Designing a nanobody against a MerR family transcriptional regulator

The target is a MerR family transcriptional regulator from Burkholderiales, or possibly one domain of it: MRIGELARRTGVSERMLRYYENEGLLNPRRTDSGYREYGSDEVDAAQRIRTLSAAGLKISSIRLLLPCVLGEKPVFHPCVEARALLRGEVEKLDVRLRELSETREVVARLLNAVDTNETLAL

The starting nanobody, numbered sequentially along its chain: QVQLVESGGGLVQAGGSLRLSCAASGSDFSISFMGWYRQAPGKQREVVATSFDDGGTYYADSVKGRFTISRDNDKNTVDLQMNNLKPEDTADYYCRAFGYTKRRGNSVYWGQGTQVTVSS

Computed backbone of the complex, before any changes:
Amino acid sequence: MRIGELARRTGVSERMLRYYENEGLLNPRRTDSGYREYGSDEVDAAQRIRTLSAAGLKISSIRLLLPCVLGEKPVFHPCVEARALLRGEVEKLDVRLRELSETREVVARLLNAVDTNETLAL
Amino acid sequence: QVQLVESGGGLVQAGGSLRLSCAASGSDFSISFMGWYRQAPGKQREVVATSFDDGGTYYADSVKGRFTISRDNDKNTVDLQMNNLKPEDTADYYCRAFGYTKRRGNSVYWGQGTQVTVSS
């Protein structure tokens, strides 16, 4: 398939798909006429890159993780560091979840005070 | 291509301190992490500490609270401050990096190693 269909199937813009190629995350084959050709492996890779990016990971982190996620790692790929990175990201998200929950409770108290016509206490 | 050069190893008495340094050299590279591994005689190579390019760190349980990793992204250096050294910290210490270049793609790099000996 061409880049336009890859974009439709993955929900990743053509600009972002070219960016991923430039960063070495996608390696599409070339036809004899020089056009890029994308297969099911590129669909899977692009979808996983989108998921990791949406989780807030930098391209450098995605490069580290992607071979472990796709199962296409070299024998000495640094999966110890990959696990450590993921554990750290989970811990950061847990902190953010607690902070967001506290903020939500503040806003909920303000809403209740407004609804009952009371003086707001922060 | 990327080359790693370690320095700062040596002999120190138990309770002492050493600072290891590793410099990455080369052109047109992006480094995801730099860190330190060690290998004691007769043991497997193990991770000691890792510094990610986003500022995240990792430490093995055996060195937490005693060792501090720091990274200078401008110089592409990583340092390991080792405090309260114990005889069991005696090992060859290796710098490790994971990086990307357009020419070579994703690669793992190792330094030559620097020996740390902690005498009782």

Every structure and binding effect here is inferred by computation, not observed in an experiment.

1. Would we regret ordering a variant with the binder substitutions F33Y, D54F and Y58W? Result: Probably; predicted binding is far worse. In the starting binder, F33 in CDR1 rests against target L64, P78 and E81. In CDR2, D54 forms a salt bridge with target K92, and Y58 touches target A84. The variant has no reliable pose. Three larger side chains may crowd the interface, but we cannot single one out. The starting design remains the running best.

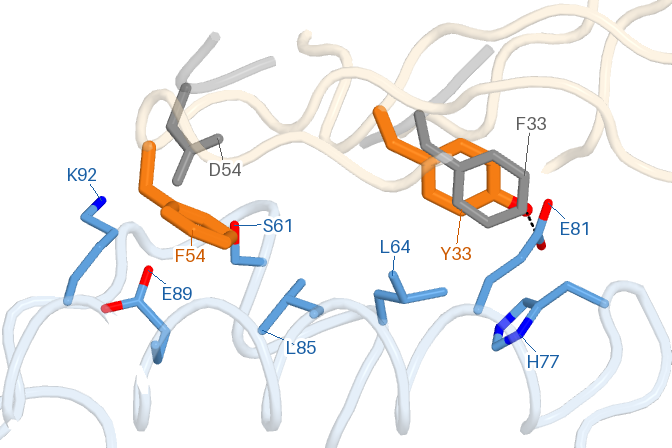
D54F and F33Y near target L64, E81, E89 and K92, with old side chains in gray, new ones in orange and target residues in blue. Throughout, dashed lines are the polar contacts of just the one model drawn; a bond that most other predictions lack is treated as absent in the text.

2. Does T50R, in CDR2, do anything to binding at all? Result: Yes, it is predicted to weaken it greatly. T50 lies against target E81, so an arginine might seem a natural salt-bridge partner. Yet the model cannot place this variant with confidence. Binder F33, Y37, F52 and R96 already surround E81, and there may be no room for a long, charged newcomer. T50 stays.

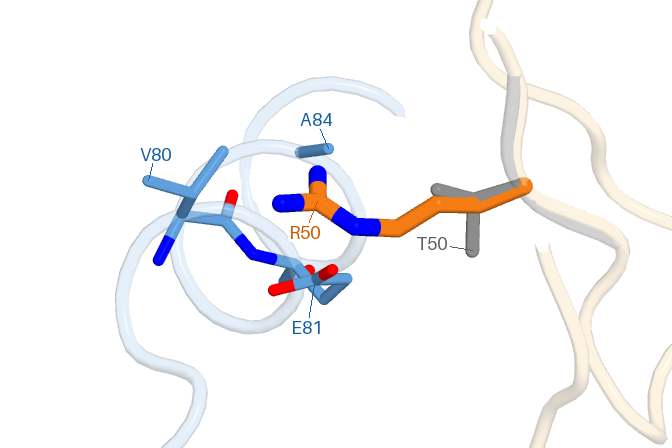
T50R laid onto the earlier design's pose, with target V80, E81 and A84.

3. Is this binder improved by G56I, also in CDR2? Result: It appears so; predicted binding is stronger. Glycine makes no consistent contact, whereas isoleucine settles against target L85, G88, E89 and K92. Its branched hydrocarbon probably covers the leucine, the helix surface exposed at the glycine, and the nonpolar stems of the charged residues. The gain comes even though binder T50 loses touch with E81 and D54 loses its salt bridge to K92. This variant becomes the running best.

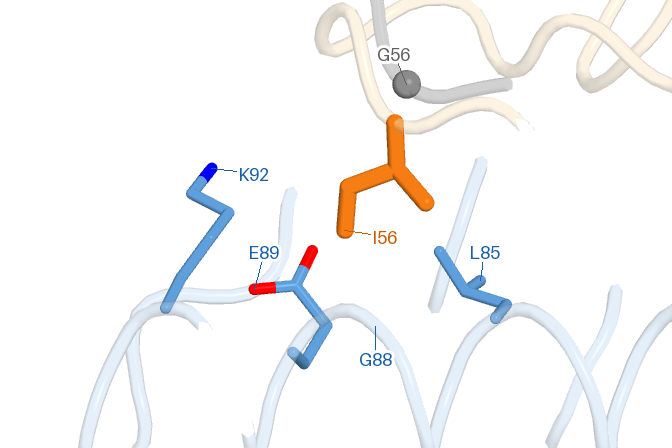
G56I with target L85, G88, E89 and K92.

4. Are F33L, F52M and I56L together tolerated without loss of affinity? Result: No, predicted affinity falls sharply. F33 and the CDR2 residue F52 both meet target L64 and E81, with F52 also reaching A84 and L85, which adjoins I56. No convincing pose emerges after the change. All three replacements are hydrophobic, which suggests that shape matters as well as greasiness. None is kept.

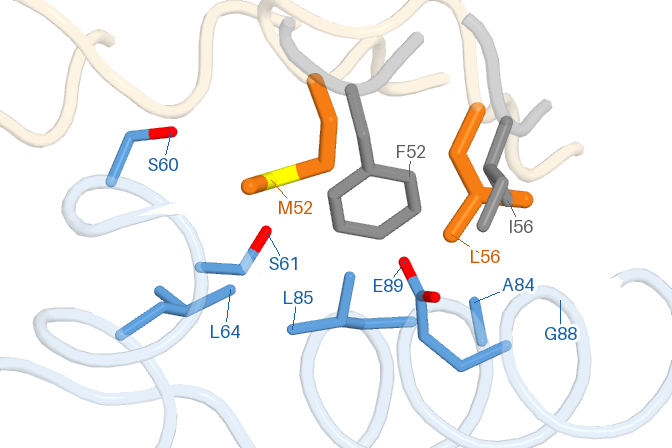
F52M and I56L near target L64, A84, L85, G88 and E89.

5. If we swap in S30T, I56V and F98Y, does the binder hold the target any differently? Result: Yes, its predicted hold is weaker. Position 30 in CDR1 goes from grazing target R63 to grazing both S60 and R63. V56 keeps the isoleucine's partners, and Y98 in CDR3 keeps target L64, H77 and P78. The contacts therefore do not explain the decline, and the running best stands.

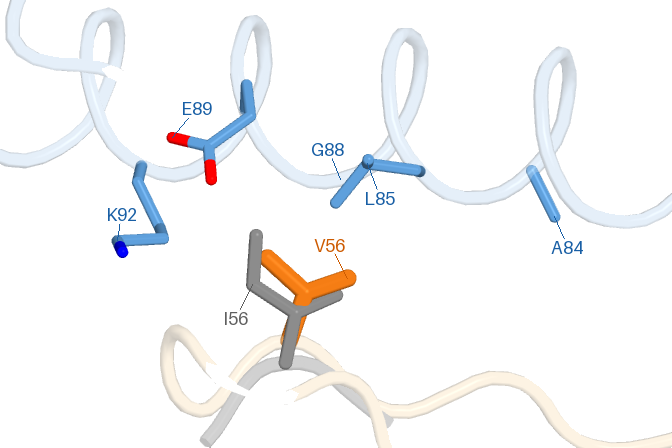
I56V with target A84, L85, G88, E89 and K92.

6. Would we regret ordering D54S, Y100W and T101S? Result: No, predicted binding improves. D54 lies against target K58 but also near the like-charged E89; serine only brushes this area and removes a possible repulsion. In CDR3, W100 offers a broader ring to the tyrosine's partners, target E23, G24 and R63, while position 101 has no lasting contact before or after. Framework Y37 also gains packing against target E81. Charge relief and the larger ring are both plausible causes, and all three substitutions enter the running best.

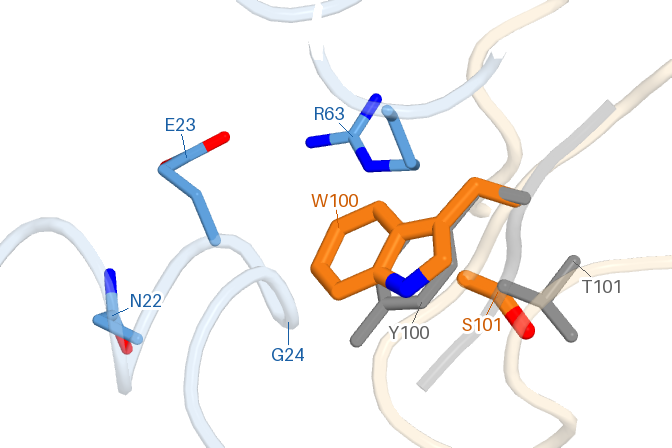
Y100W and T101S near target N22, E23, G24 and R63.

7. Does F98W do anything to binding? Result: Not really; it is predicted to be neutral. Tryptophan keeps target L64, H77 and P78 and adds R63. Meanwhile, binder S32, Y37 and V108 lose their packing against target S60, E81 and P78, respectively, so gains and losses may cancel. F98 stays.

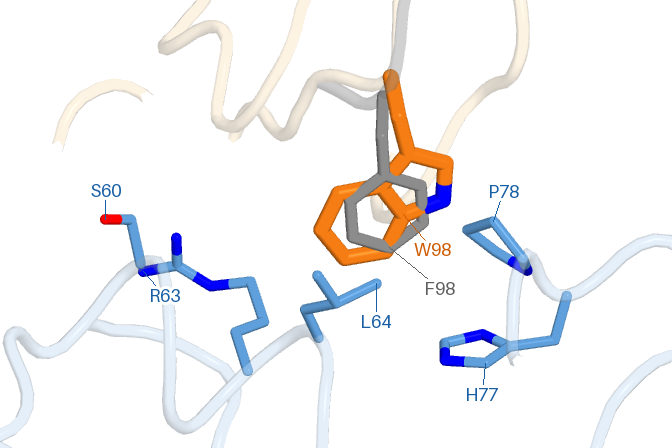
F98W with target S60, R63, L64, H77 and P78.

8. Is the binder improved by F52I? Result: It appears not; predicted binding worsens greatly. The phenyl ring spans target L64, E81, A84 and L85, and with isoleucine the model finds no dependable pose. This lone substitution shows how sensitive position 52 is: a shorter, branched side chain probably cannot fill the same space. We keep F52.

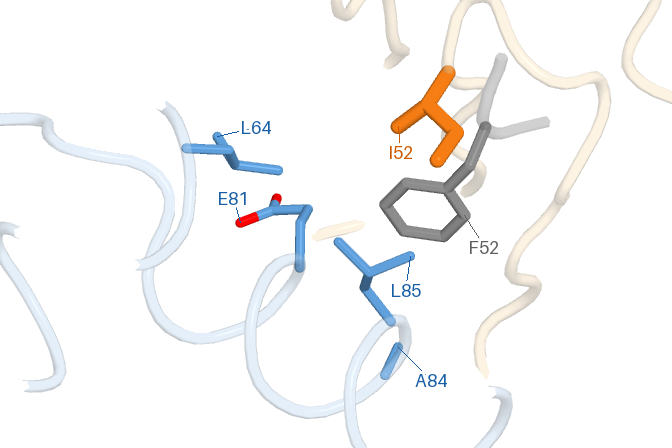
F52I with target L64, E81, A84 and L85.

9. Is N106D, in CDR3, tolerated without loss of affinity? Result: Yes, with predicted affinity about unchanged. Both side chains lie against target R63. Aspartate could pair with that positive charge, but no salt bridge appears in the model. The running best retains N106.

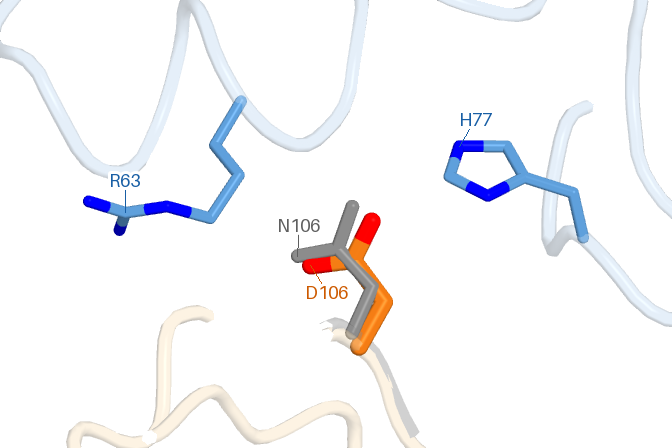
N106D with target R63 and H77.

10. With S30G, I56Q and N106Y swapped in, does the binder hold on differently? Result: Yes, its modelled grip is far weaker. G30 gives up a faint contact with target R63. Q56 keeps target L85 and hydrogen-bonds to E89, but no longer covers G88 or K92. Y106 leaves R63 for target P67, P74 and H77. Elsewhere, binder V47 gains target V80, while binder S32 and F52 lose S60 and A84, respectively. These shifts suggest a less favorable seating, and the variant is dropped.

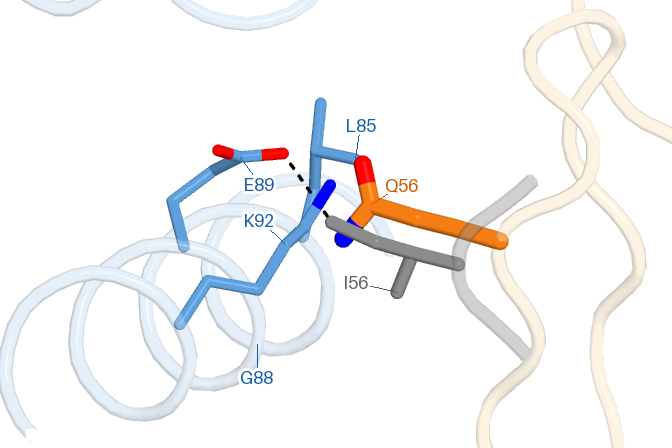
I56Q with target L85, G88, E89 and K92.

11. Would we regret ordering S32T, F33R and R96N? Result: Probably; computed binding is much worse. Position 32 in CDR1 keeps target S60. R33 touches target F76 and forms a salt bridge with E81, but abandons L64 and P78. In CDR3, N96 loses the arginine's bridge to E81 and has no stable partner. Binder F98 and V108 pick up F76, while Y37, F52 and F98 lose contacts. Relocating the bridge may be poor compensation for losing the ring at 33, though neither change is isolated. The running best is unchanged.

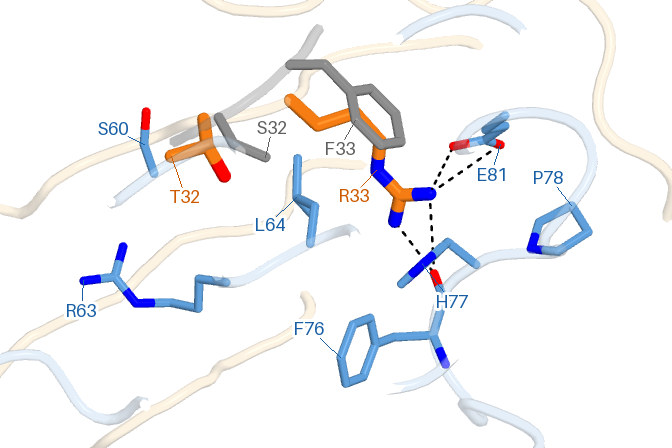
F33R and S32T near target S60, L64, F76, P78 and E81.

12. Do F52Y, I56P and Y58N do anything to binding? Result: Yes, they are predicted to weaken it. Y52 adds a hydrogen bond to the backbone of target E81 but loses A84. P56 keeps only target G88, N58 still touches A84, and binder S54 moves against target K58. Reduced coverage of the target helix may outweigh the new bond. We carry none forward.

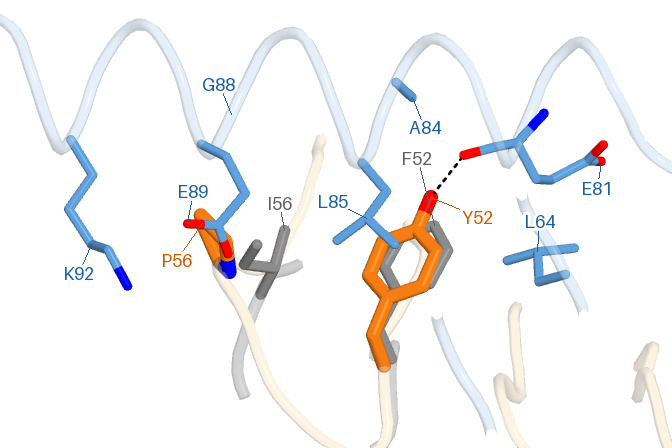
F52Y and I56P near target E81, A84, L85 and G88.

13. Is the binder improved by F33L, I56E and Y58N? Result: It appears not; predicted binding worsens. L33 keeps target P78 and E81 but loses L64. E56 retains only target L85 and brings a negative charge toward E89, while N58 stays on A84. Binder R96 gains a hydrogen bond to the backbone of target F76, and V108 loses P78. Thinner nonpolar contact is a plausible cause, and the variant is set aside.

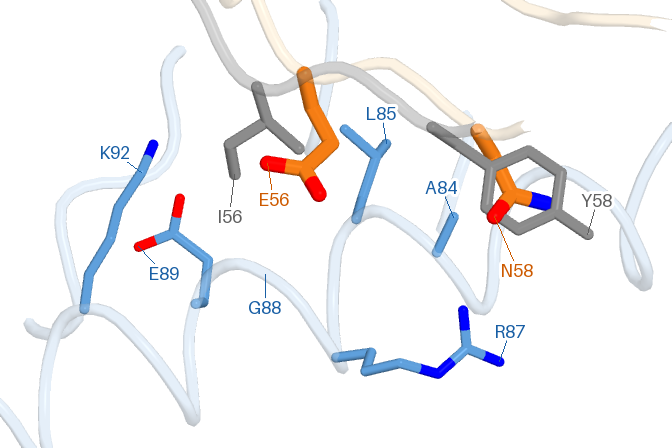
I56E and Y58N near target A84, L85, E89 and K92.

14. Are S32T, Y58F and V108A tolerated without loss of affinity? Result: Yes, and predicted affinity even improves. Threonine's extra methyl group may help position 32 reach target L64 as well as S60. F58 keeps target A84 without a hydroxyl. In CDR3, A108 gives up target P78 and only skims F76, and binder R96 loses its salt bridge to E81. S32T also appeared in variant 11, so it is no guarantee of a gain, and credit belongs to the set. This is the new running best.

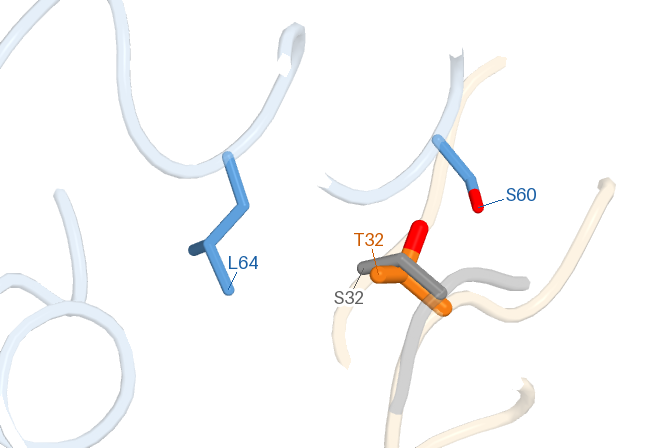
S32T with target S60 and L64.

15. If we swap F98W into this background, does the binder hold on differently? Result: Not really; the predicted hold is about the same. Both rings meet target L64, H77 and P78. The salt bridge from binder R96 to target E81 returns without evident benefit, and F98 is retained.

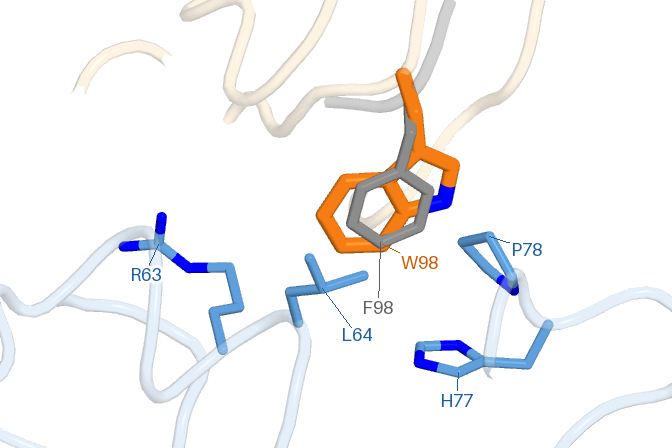
F98W with target R63, L64, H77 and P78.

The best design overall is variant 14, carrying S32T, D54S, G56I, Y58F, Y100W, T101S and V108A. It is predicted to bind far better than the starting nanobody, with moderate confidence in the modelled interface.

Its sequence is: QVQLVESGGGLVQAGGSLRLSCAASGSDFSITFMGWYRQAPGKQREVVATSFDSGITFYADSVKGRFTISRDNDKNTVDLQMNNLKPEDTADYYCRAFGWSKRRGNSAYWGQGTQVTVSS

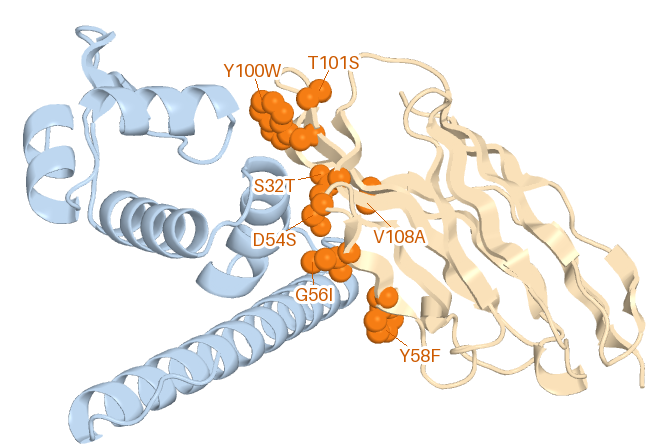
The final complex, with the target in pale blue, the binder in pale orange and side chains that differ from the start as orange spheres.

So what does this target want from a binder? The predictions favor an aromatic core: binder F33, F52 and F98 around target L64, together also covering H77, P78, E81, A84 and L85. Position 98 accepts tryptophan without gain. They favor isoleucine at 56, against target G88, E89 and K92, the only improvement traced to a single substitution. As parts of successful combinations, they favor threonine at 32, serine at 54, phenylalanine at 58, and tryptophan at 100 against target E23, G24 and R63.

Polar contacts frame this core in the final model. Binder Y37 hydrogen-bonds to target E81, R96 to the backbone of F76, and K102 to N22, while binder D53 pairs with target K58 and S60.

The predictions argue most directly against arginine at 50 and isoleucine at 52. Every combination that replaces F33, F52 or I56 also fares worse, although individual blame is uncertain. On the whole, they favor preserving well-fitted nonpolar contact over trading it for a new hydrogen bond or salt bridge.